# Edits to a minibinder against an HPr family phosphocarrier protein

The target is an HPr family phosphocarrier protein from Kiritimatiellota.

Target sequence: MVERKAVIKNEAGIHCRPTAVITQEAAKVDAVIMILSPGGTCQLGSALDLMMLGLSQGTLVNIQVEGPDEEQVADQFRELFETEFDFPNAGLGG

Starting binder, the first baseline: SIEEAQRADGRFLLSFLKGMPAEIERKMLENIPGSEKSVAKIKKRFGKLFDKLLALIEAEDFDARKVFRAADEIFDALAEPFKGYKEEAAALQ

Structure prediction before any mutation:
Amino acid sequence: MVERKAVIKNEAGIHCRPTAVITQEAAKVDAVIMILSPGGTCQLGSALDLMMLGLSQGTLVNIQVEGPDEEQVADQFRELFETEFDFPNAGLGG
Amino acid sequence: SIEEAQRADGRFLLSFLKGMPAEIERKMLENIPGSEKSVAKIKKRFGKLFDKLLALIEAEDFDARKVFRAADEIFDALAEPFKGYKEEAAALQ
Repeated sequence: MVERKAVIKNEAGIHCRPTAVITQEAAKVDAVIMILSPGGTCQLGSALDLMMLGLSQGTLVNIQVEGPDEEQVADQFRELFETEFDFPNAGLGG
Repeated sequence: SIEEAQRADGRFLLSFLKGMPAEIERKMLENIPGSEKSVAKIKKRFGKLFDKLLALIEAEDFDARKVFRAADEIFDALAEPFKGYKEEAAALQ
């Protein structure tokens, strides 16, 4: 099990675009990814569960990864949670 | 081109948003007795919203700002049933 901390940097927080990207990327890995936050805990995989955490800009989260390539996966998702997805065209493909 | 990339981003978001009502339906039917009528209203409402977003994405007069704003509005609307469910569940304890 690997653990990383991330601070949400996107101005709107984990809103539509970050949720879509993070959920899509989570579907591509076999590792179990848990997000621990002041608003609660969820396992990545459900866009609705991630949305329910209410992660706003500046929120500190703990990312716990267990499974295949857990170190690489943990670094990948820490980076995703810290990505700025701001409109217009700031985040989805580049 | 930038426009082609923005249309692709719009289509990605539409595909993502279209996947969410099925999960909402499942969670509501499993956890809220008698929710069948509310679920039907949600599905009908979001169907119309998805059609409007698709029209914006495919418009000859493409405007990326309208597309991304519409997507954000649909996402917020999808959150409303979930937030209401969470508040209702907390009240029942």

Every structure and outcome below is a model's prediction; none has been measured in an experiment.

## F to Y at position 16

The short version for F to Y at position 16, in the binder's helix 1: likely much worse binding. In the baseline, F16 lies against T19, A20 and A47 of the target. Y16 keeps A20 and A47 but loses T19, while binder F12 loses target V21 and binder F82 loses target M51. The ring is nearly unchanged, so the likely problem is the added hydroxyl, a polar group placed in a mostly nonpolar contact. The baseline stays as it was.

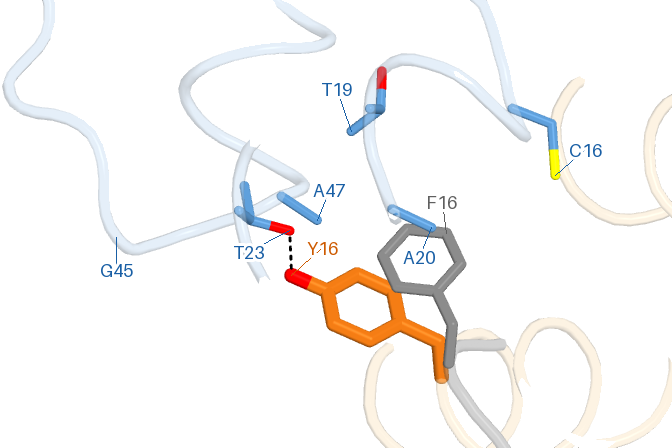
Close-up of F to Y at position 16, with the old side chain gray, the new one orange and target residues C16, T19, A20, T23, G45 and A47 blue. Here and below, any dashes link polar atoms that lie close in one sampled model; the discussion ignores those that don't recur across predictions.

## R to V at position 65 and F to L at position 68

The way I see it, this pair of swaps in helix 3 is a predicted non-event for binding. R65 and F68 both rest on target F87 in the baseline. V65 touches nothing consistently, and L68 has only a marginal contact with target R17. Elsewhere, binder D9 gains a salt bridge with target R17, and F82 loses M51. The new charge pairing may offset the lost contacts at F87, though the model cannot separate the two swaps. Neither is carried forward.

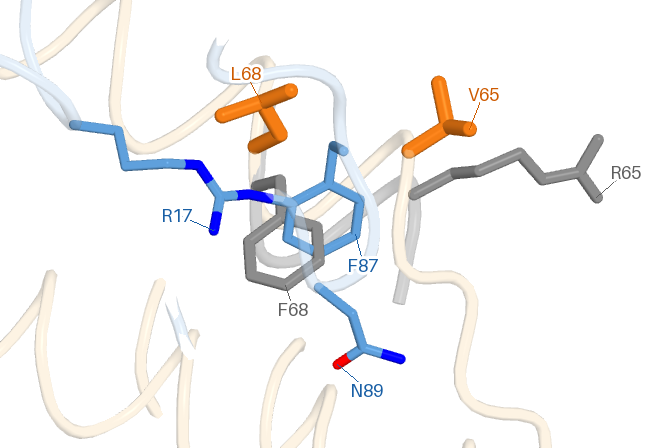
Close-up of F to L at position 68 and R to V at position 65, with target residues R17, F87 and N89.

## F to L at position 16 and R to E at position 65

It is the double mutant with L16 and E65 that is assessed here, and its binding is predicted to be weaker than that of the baseline. L16 still meets target A20 and A47 but no longer T19. E65 has no lasting contact, so the one R65 made with target F87 is gone. Leucine is smaller than phenylalanine and has no ring, which may leave the site less well filled, but the charge reversal at position 65 could also contribute. The baseline is retained.

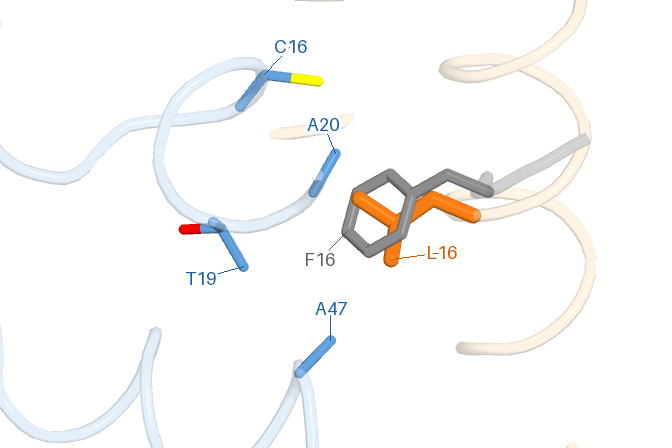
Close-up of F to L at position 16, with target residues C16, T19, A20 and A47.

## I to R at position 2 and F to K at position 68

The short version for I to R at position 2 with F to K at position 68: likely better binding. Position 2, near the start of helix 1, touches no target residue consistently before or after. At position 68, contact moves from target F87 to target L92. Binder Q6 also reaches L92, and D9 forms a salt bridge with target R17, while F82 loses M51. Lysine's long carbon chain can cover a leucine while its charged end stays in water, a plausible reason for the gain. The two swaps are untested separately, so neither earns the credit alone. Both are carried forward, and this mutant becomes the baseline.

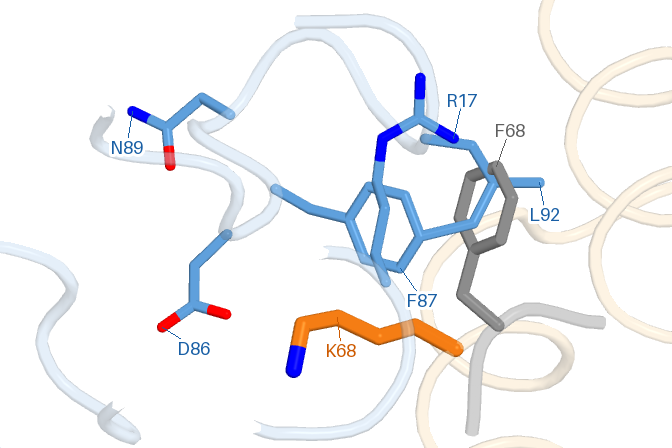
Close-up of F to K at position 68, with target residues R17, D86, F87, N89 and L92.

## D to E at position 9

The way I see it, D to E at position 9 is a predicted non-event for binding. In the new baseline, D9 on helix 1 has a salt bridge with target R17, contact with target L92 and a side-chain hydrogen bond to the backbone of target G93. E9 keeps the salt bridge and adds packing against R17, but gives up L92 and G93. Both side chains are acidic, so the preserved charge pairing probably explains why so little changes. D9 stays.

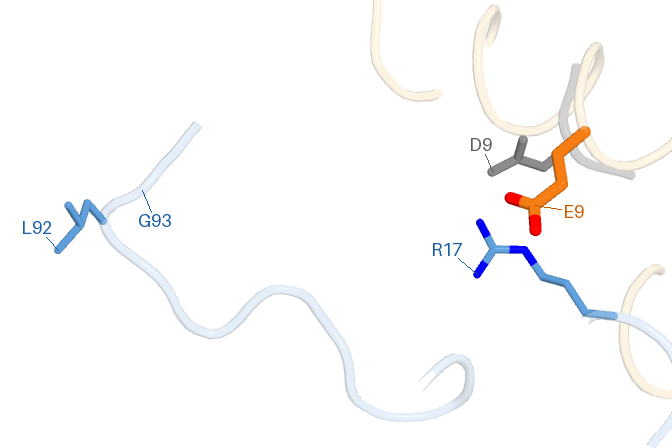
Close-up of D to E at position 9, with target residues R17, L92 and G93.

## F to K at position 75

It is the K75 mutant that is assessed here, and its binding is predicted to be on par with that of the baseline. F75, on helix 3, touches target H15, C16, T19 and M51; K75 keeps only C16. The whole pose shifts as well. Binder F12 leaves V21 and Q24 for R17, L13 leaves R17 for C16, and F16 adds C16. These new contacts may compensate for the lost aromatic surface, so the result describes a rearranged interface rather than a simple replacement. F75 stays.

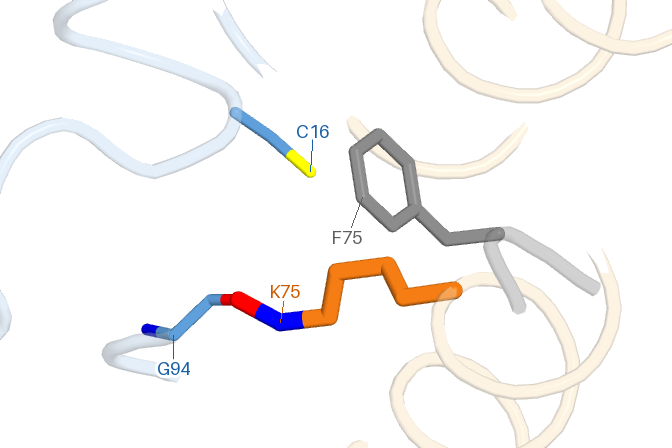
Close-up of F to K at position 75, the old binder laid onto the new pose, with target residues C16 and G94.

## E to A at position 88

The short version for E to A at position 88: likely no change. This helix 3 residue has no steady contact with the target as glutamate, and none as alanine. Removing a charge that meets nothing on the target would be expected to matter little, and no other contact changes. E88 stays in the baseline.

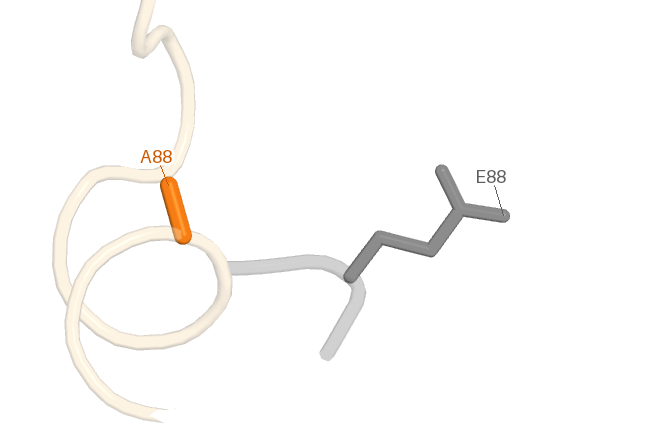
Close-up of E to A at position 88, the old binder laid onto the new pose, with no target residue close enough to be drawn.

## L to F at position 17

The way I see it, L to F at position 17 is a predicted loss for binding. L17, on helix 1, sits against target C16. F17 keeps that contact and adds target A20, and binder L13 gains C16. In exchange, binder M20 and A79 both lose target M51. The larger ring may crowd its surroundings, so that added contact at one point costs contact at another. L17 stays.

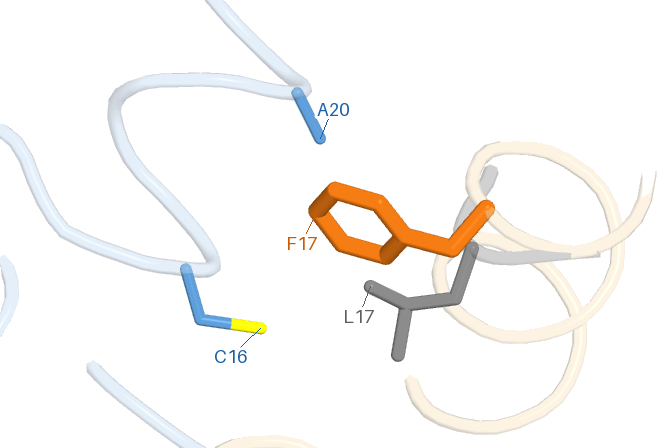
Close-up of L to F at position 17, with target residues C16 and A20.

## A to M at position 64 and F to M at position 75

It is the double mutant with M64 and M75 that is assessed here, and its binding is predicted to be much weaker than that of the baseline. M75 touches the same target residues as F75 did: H15, C16, T19 and M51. A64, also on helix 3, had a slight contact with target L92 that M64 lacks, and binder Q6 and D9 lose L92 too. Methionine is far bulkier than alanine, which may disturb the L92 edge, but the contacts do not account for so large a drop or show which swap causes it. The baseline holds.

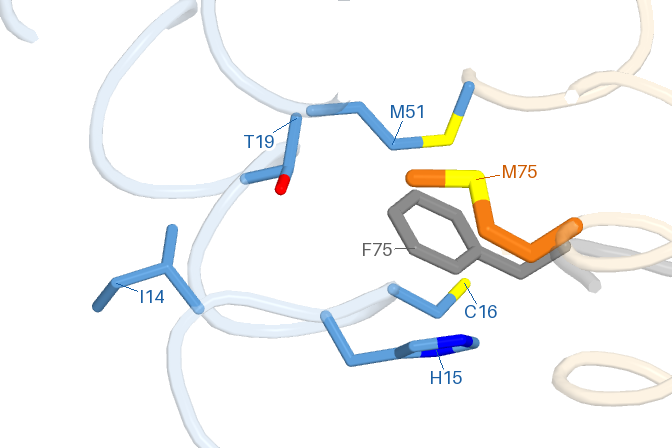
Close-up of F to M at position 75, with target residues I14, H15, C16, T19 and M51.

## K to P at position 86

The short version for K to P at position 86: likely no change. K86, towards the end of helix 3, lies against target M52, and its side chain hydrogen-bonds to that residue's backbone. P86 does neither, and binder F82 also loses M52. Meanwhile, binder L78 gains target M51 and binder L92 gains target L48. These nonpolar contacts may make up for what the lysine provided. K86 stays.

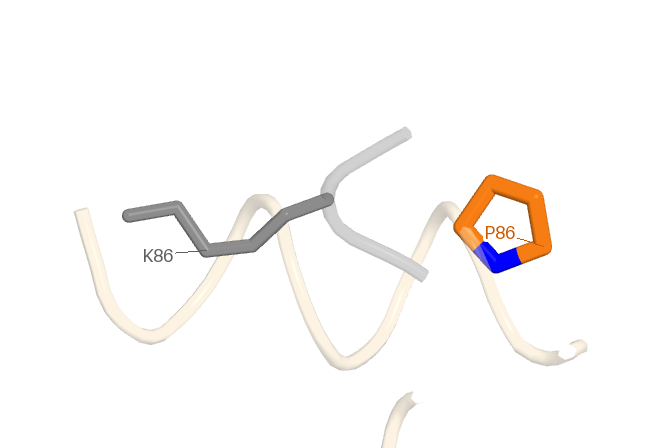
Close-up of K to P at position 86, the old binder laid onto the new pose, with no target residue close enough to be drawn.

## F to P at position 16 and K to V at position 83

The way I see it, this pair of swaps is a large predicted loss for binding. The baseline has F16 against target T19, A20 and A47, and K83, on helix 3, only grazing target M52. The mutant yields no pose reliable enough to read contacts from. Proline lacks the ring of phenylalanine and fits poorly inside a helix, so P16 is a plausible cause, though V83 is not ruled out. Neither swap is kept.

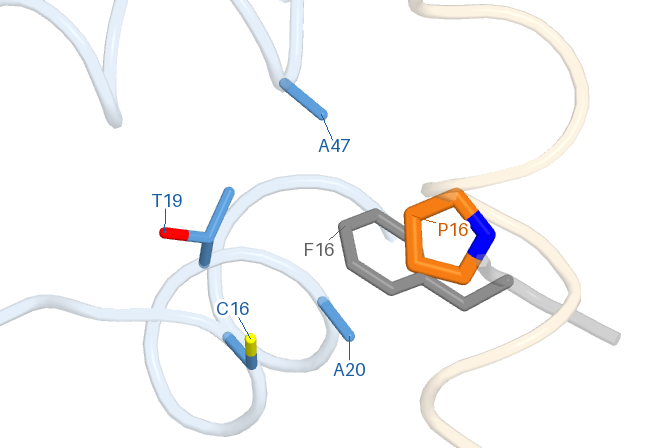
Close-up of F to P at position 16, with target residues C16, T19, A20 and A47.

## P to V at position 81

It is the V81 mutant that is assessed here, and its binding is predicted to be stronger than that of the baseline. Position 81, on helix 3, has no steady target contact with either residue. The only recorded contact changes are losses: binder K27 drops its packing on target L48 and its salt bridge with target D49. The contacts therefore do not explain the gain. Valine, unlike proline, suits a helix's backbone hydrogen bonding, so a better-formed helix is one possible reason. V81 is carried forward with R2 and K68 as the new baseline.

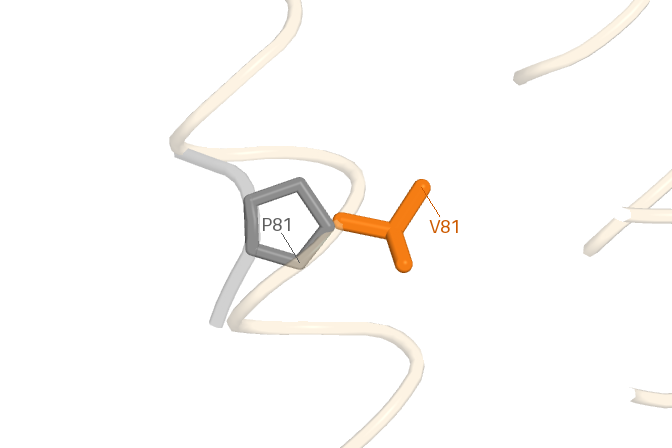
Close-up of P to V at position 81, with no target residue close enough to be drawn.

## F to Y at position 12 and F to L at position 75

The short version for F to Y at position 12 with F to L at position 75: likely much worse binding. F12, on helix 1, covers target A20, V21 and Q24, whereas Y12 meets only R17. L75 keeps M51 but loses H15, C16 and T19. The pose shifts: binder L13 trades R17 for C16, F16 gains C16, L17 loses C16 and D72 loses H15. Less aromatic surface at position 75 and a new hydroxyl at position 12 could both hurt, and their effects cannot be separated. The baseline remains.

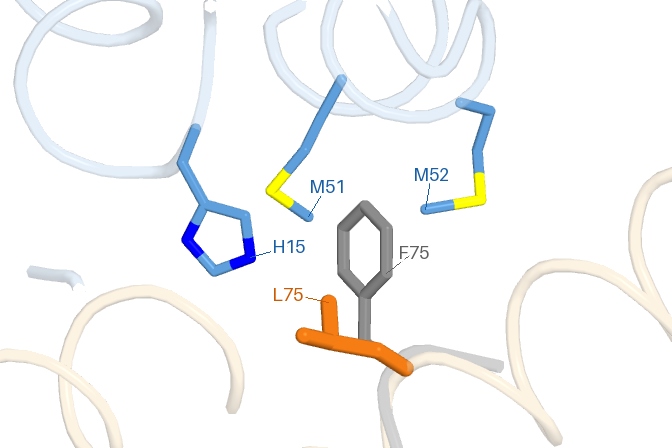
Close-up of F to L at position 75, the old binder laid onto the new pose, with target residues H15, M51 and M52.

## F to I at position 82

The way I see it, F to I at position 82 is a predicted loss for binding. F82, on helix 3, touches target L48, M51 and M52, and I82 still touches all three. Nearby, binder A79 loses M51, and binder E23 is no longer close to the like-charged target D49. Isoleucine is smaller and lacks the aromatic ring, so it probably covers these residues less fully even though the list of partners is the same. F82 stays.

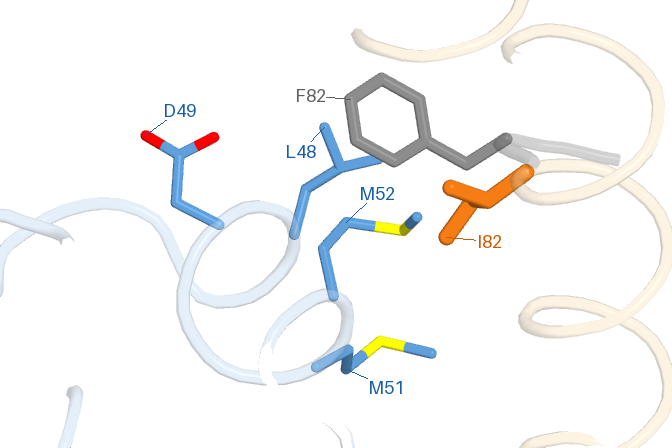
Close-up of F to I at position 82, with target residues L48, D49, M51 and M52.

## M to Y at position 20 and D to W at position 72

It is the double mutant with Y20 and W72 that is assessed here, and its binding is predicted to be weaker than that of the baseline. Y20, on helix 1, keeps M20's contacts with target A47, L48 and M51. On helix 3, D72 touches target H15, and W72 adds A12 and G94. Binder F16 and L78 gain M51, and F82 gains D49, but F12 loses V21 and Q24, and L13 loses R17. The bulk of tryptophan may push neighbors out of place, though either swap could be responsible. Both are dropped.

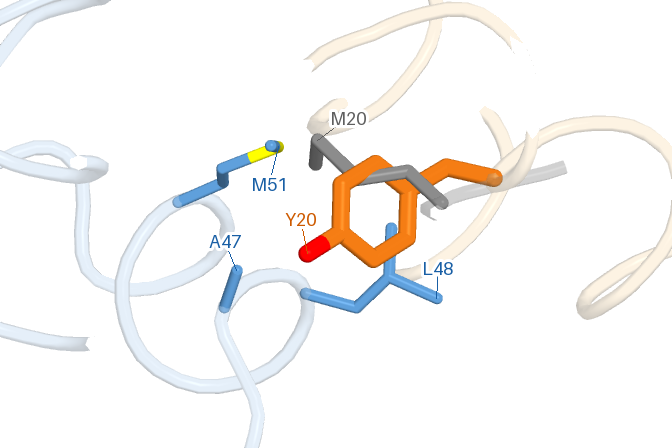
Close-up of M to Y at position 20, with target residues A47, L48 and M51.

## G to Y at position 10 and L to I at position 17

The short version for G to Y at position 10 with L to I at position 17: likely much worse binding. In the baseline, G10 has no steady target contact and L17 sits against target C16. The mutant's placement on the target is too uncertain to interpret. Since isoleucine is about the size of leucine, the large side chain added at position 10 may matter more, but nothing here isolates it. The baseline stands.

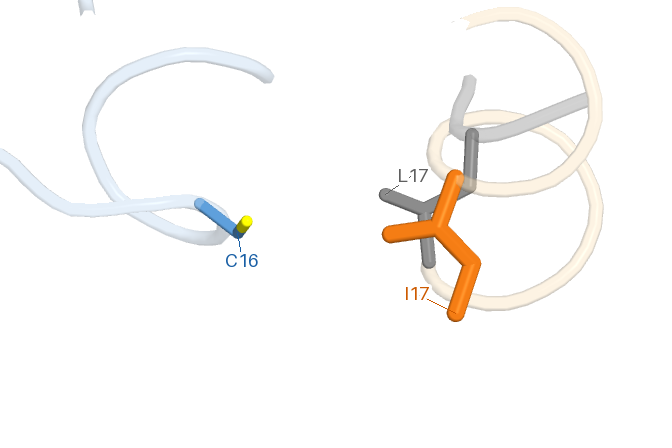
Close-up of L to I at position 17, with target residue C16.

## F to L at position 75 and A to P at position 79

The way I see it, this helix 3 pair is a large predicted loss for binding. The baseline has F75 on target H15, C16, T19 and M51, and A79 on M51. No dependable pose emerges for the mutant, so its new contacts are unknown. Proline tends to disrupt a helix, and leucine gives up the aromatic ring; either could contribute. F75 and A79 stay.

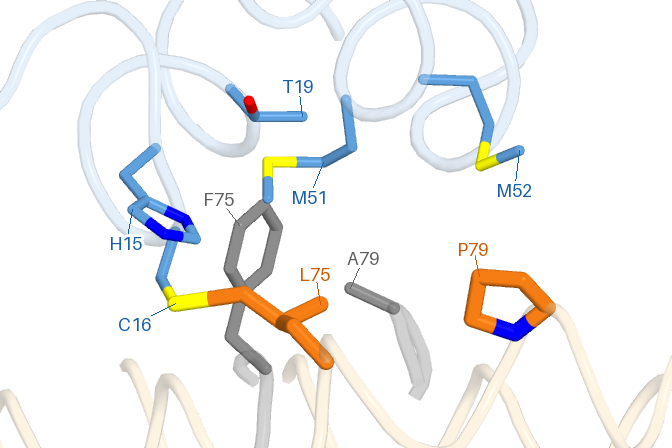
Close-up of F to L at position 75 and A to P at position 79, with target residues H15, C16, T19, M51 and M52.

## F to G at position 16

It is the G16 mutant that is assessed here, and its binding is predicted to be much weaker than that of the baseline. F16 contacts target T19, A20 and A47; glycine has no side chain to replace it, and the model no longer places the binder with any certainty. This swap was made alone, so the loss belongs to position 16. Missing nonpolar bulk is the likely reason. F16 stays.

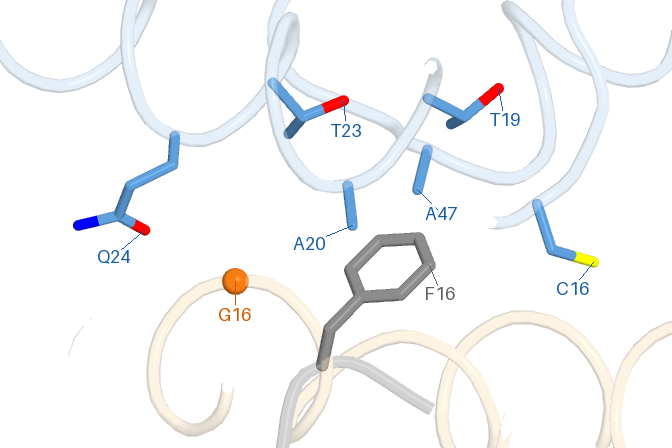
Close-up of F to G at position 16, with target residues C16, T19, A20, T23, Q24 and A47.

## L to T at position 78

The short version for L to T at position 78: likely no change. L78, on helix 3, makes only a slight contact with target M51, while T78 rests on it more firmly. Binder D9 gains packing on target R17, E23 is no longer near the like-charged D49, and K86 loses M52. Threonine is smaller and more polar, but at a position that contributes little to begin with, that probably costs little. L78 stays.

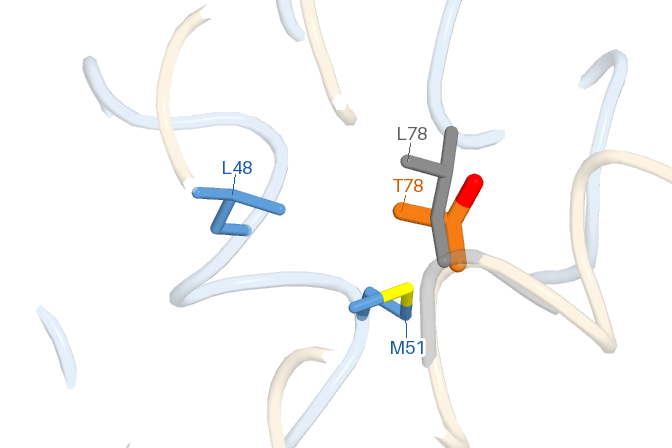
Close-up of L to T at position 78, with target residues L48 and M51.

## The best design

The best design carries I to R at position 2, F to K at position 68 and P to V at position 81. It is predicted to bind far better than the starting binder.

Final binder: SREEAQRADGRFLLSFLKGMPAEIERKMLENIPGSEKSVAKIKKRFGKLFDKLLALIEAEDFDARKVKRAADEIFDALAEVFKGYKEEAAALQ

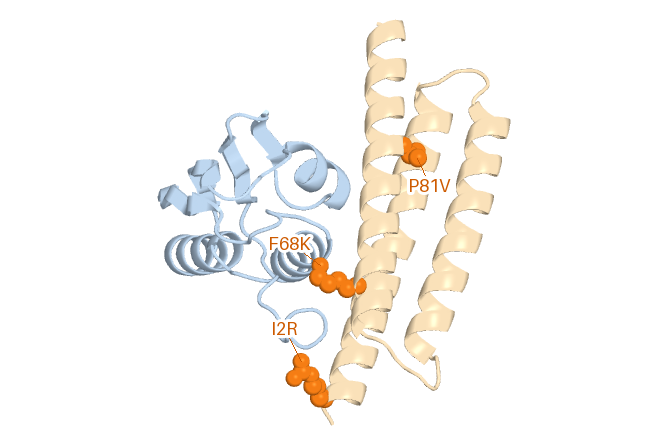
The whole final complex, target pale blue and binder pale orange, with the side chains that differ from the start as orange spheres.

## What this target wants from a binder

The predictions favor a nonpolar core along helices 1 and 3 of the binder. Position 16 is the clearest case: phenylalanine suits the patch of target T19, A20 and A47, and tyrosine or glycine alone is predicted to cost a great deal. Leucine and proline also fare worse there, though each came with a second swap. Position 82 favors phenylalanine over isoleucine against target L48, M51 and M52, and position 17 favors leucine over the larger phenylalanine beside target C16.

Position 75 needs more caution. Methionine and leucine appear only in mutants predicted to be much worse, always with another swap, while lysine alone is tolerated through a shifted pose. Phenylalanine is the safe choice, not a proven requirement. The evidence at positions 12 and 20 is likewise confounded by second swaps.

Around the core, an acid at position 9 suits target R17, and aspartate and glutamate look interchangeable. Lysine at position 68 can reach target L92, but its benefit was seen only together with arginine at position 2. Positions 78, 86 and 88 tolerate the single swaps tried.

The predictions advise against adding a hydroxyl or removing bulk at position 16. Proline in the helices also deserves care: replacing it at position 81 helps, and introducing it at position 16 or 79 accompanies large losses, though position 86 tolerates it. Finally, the gain at position 81 comes without any new target contact, a reminder that counting contacts alone does not predict which design fares better.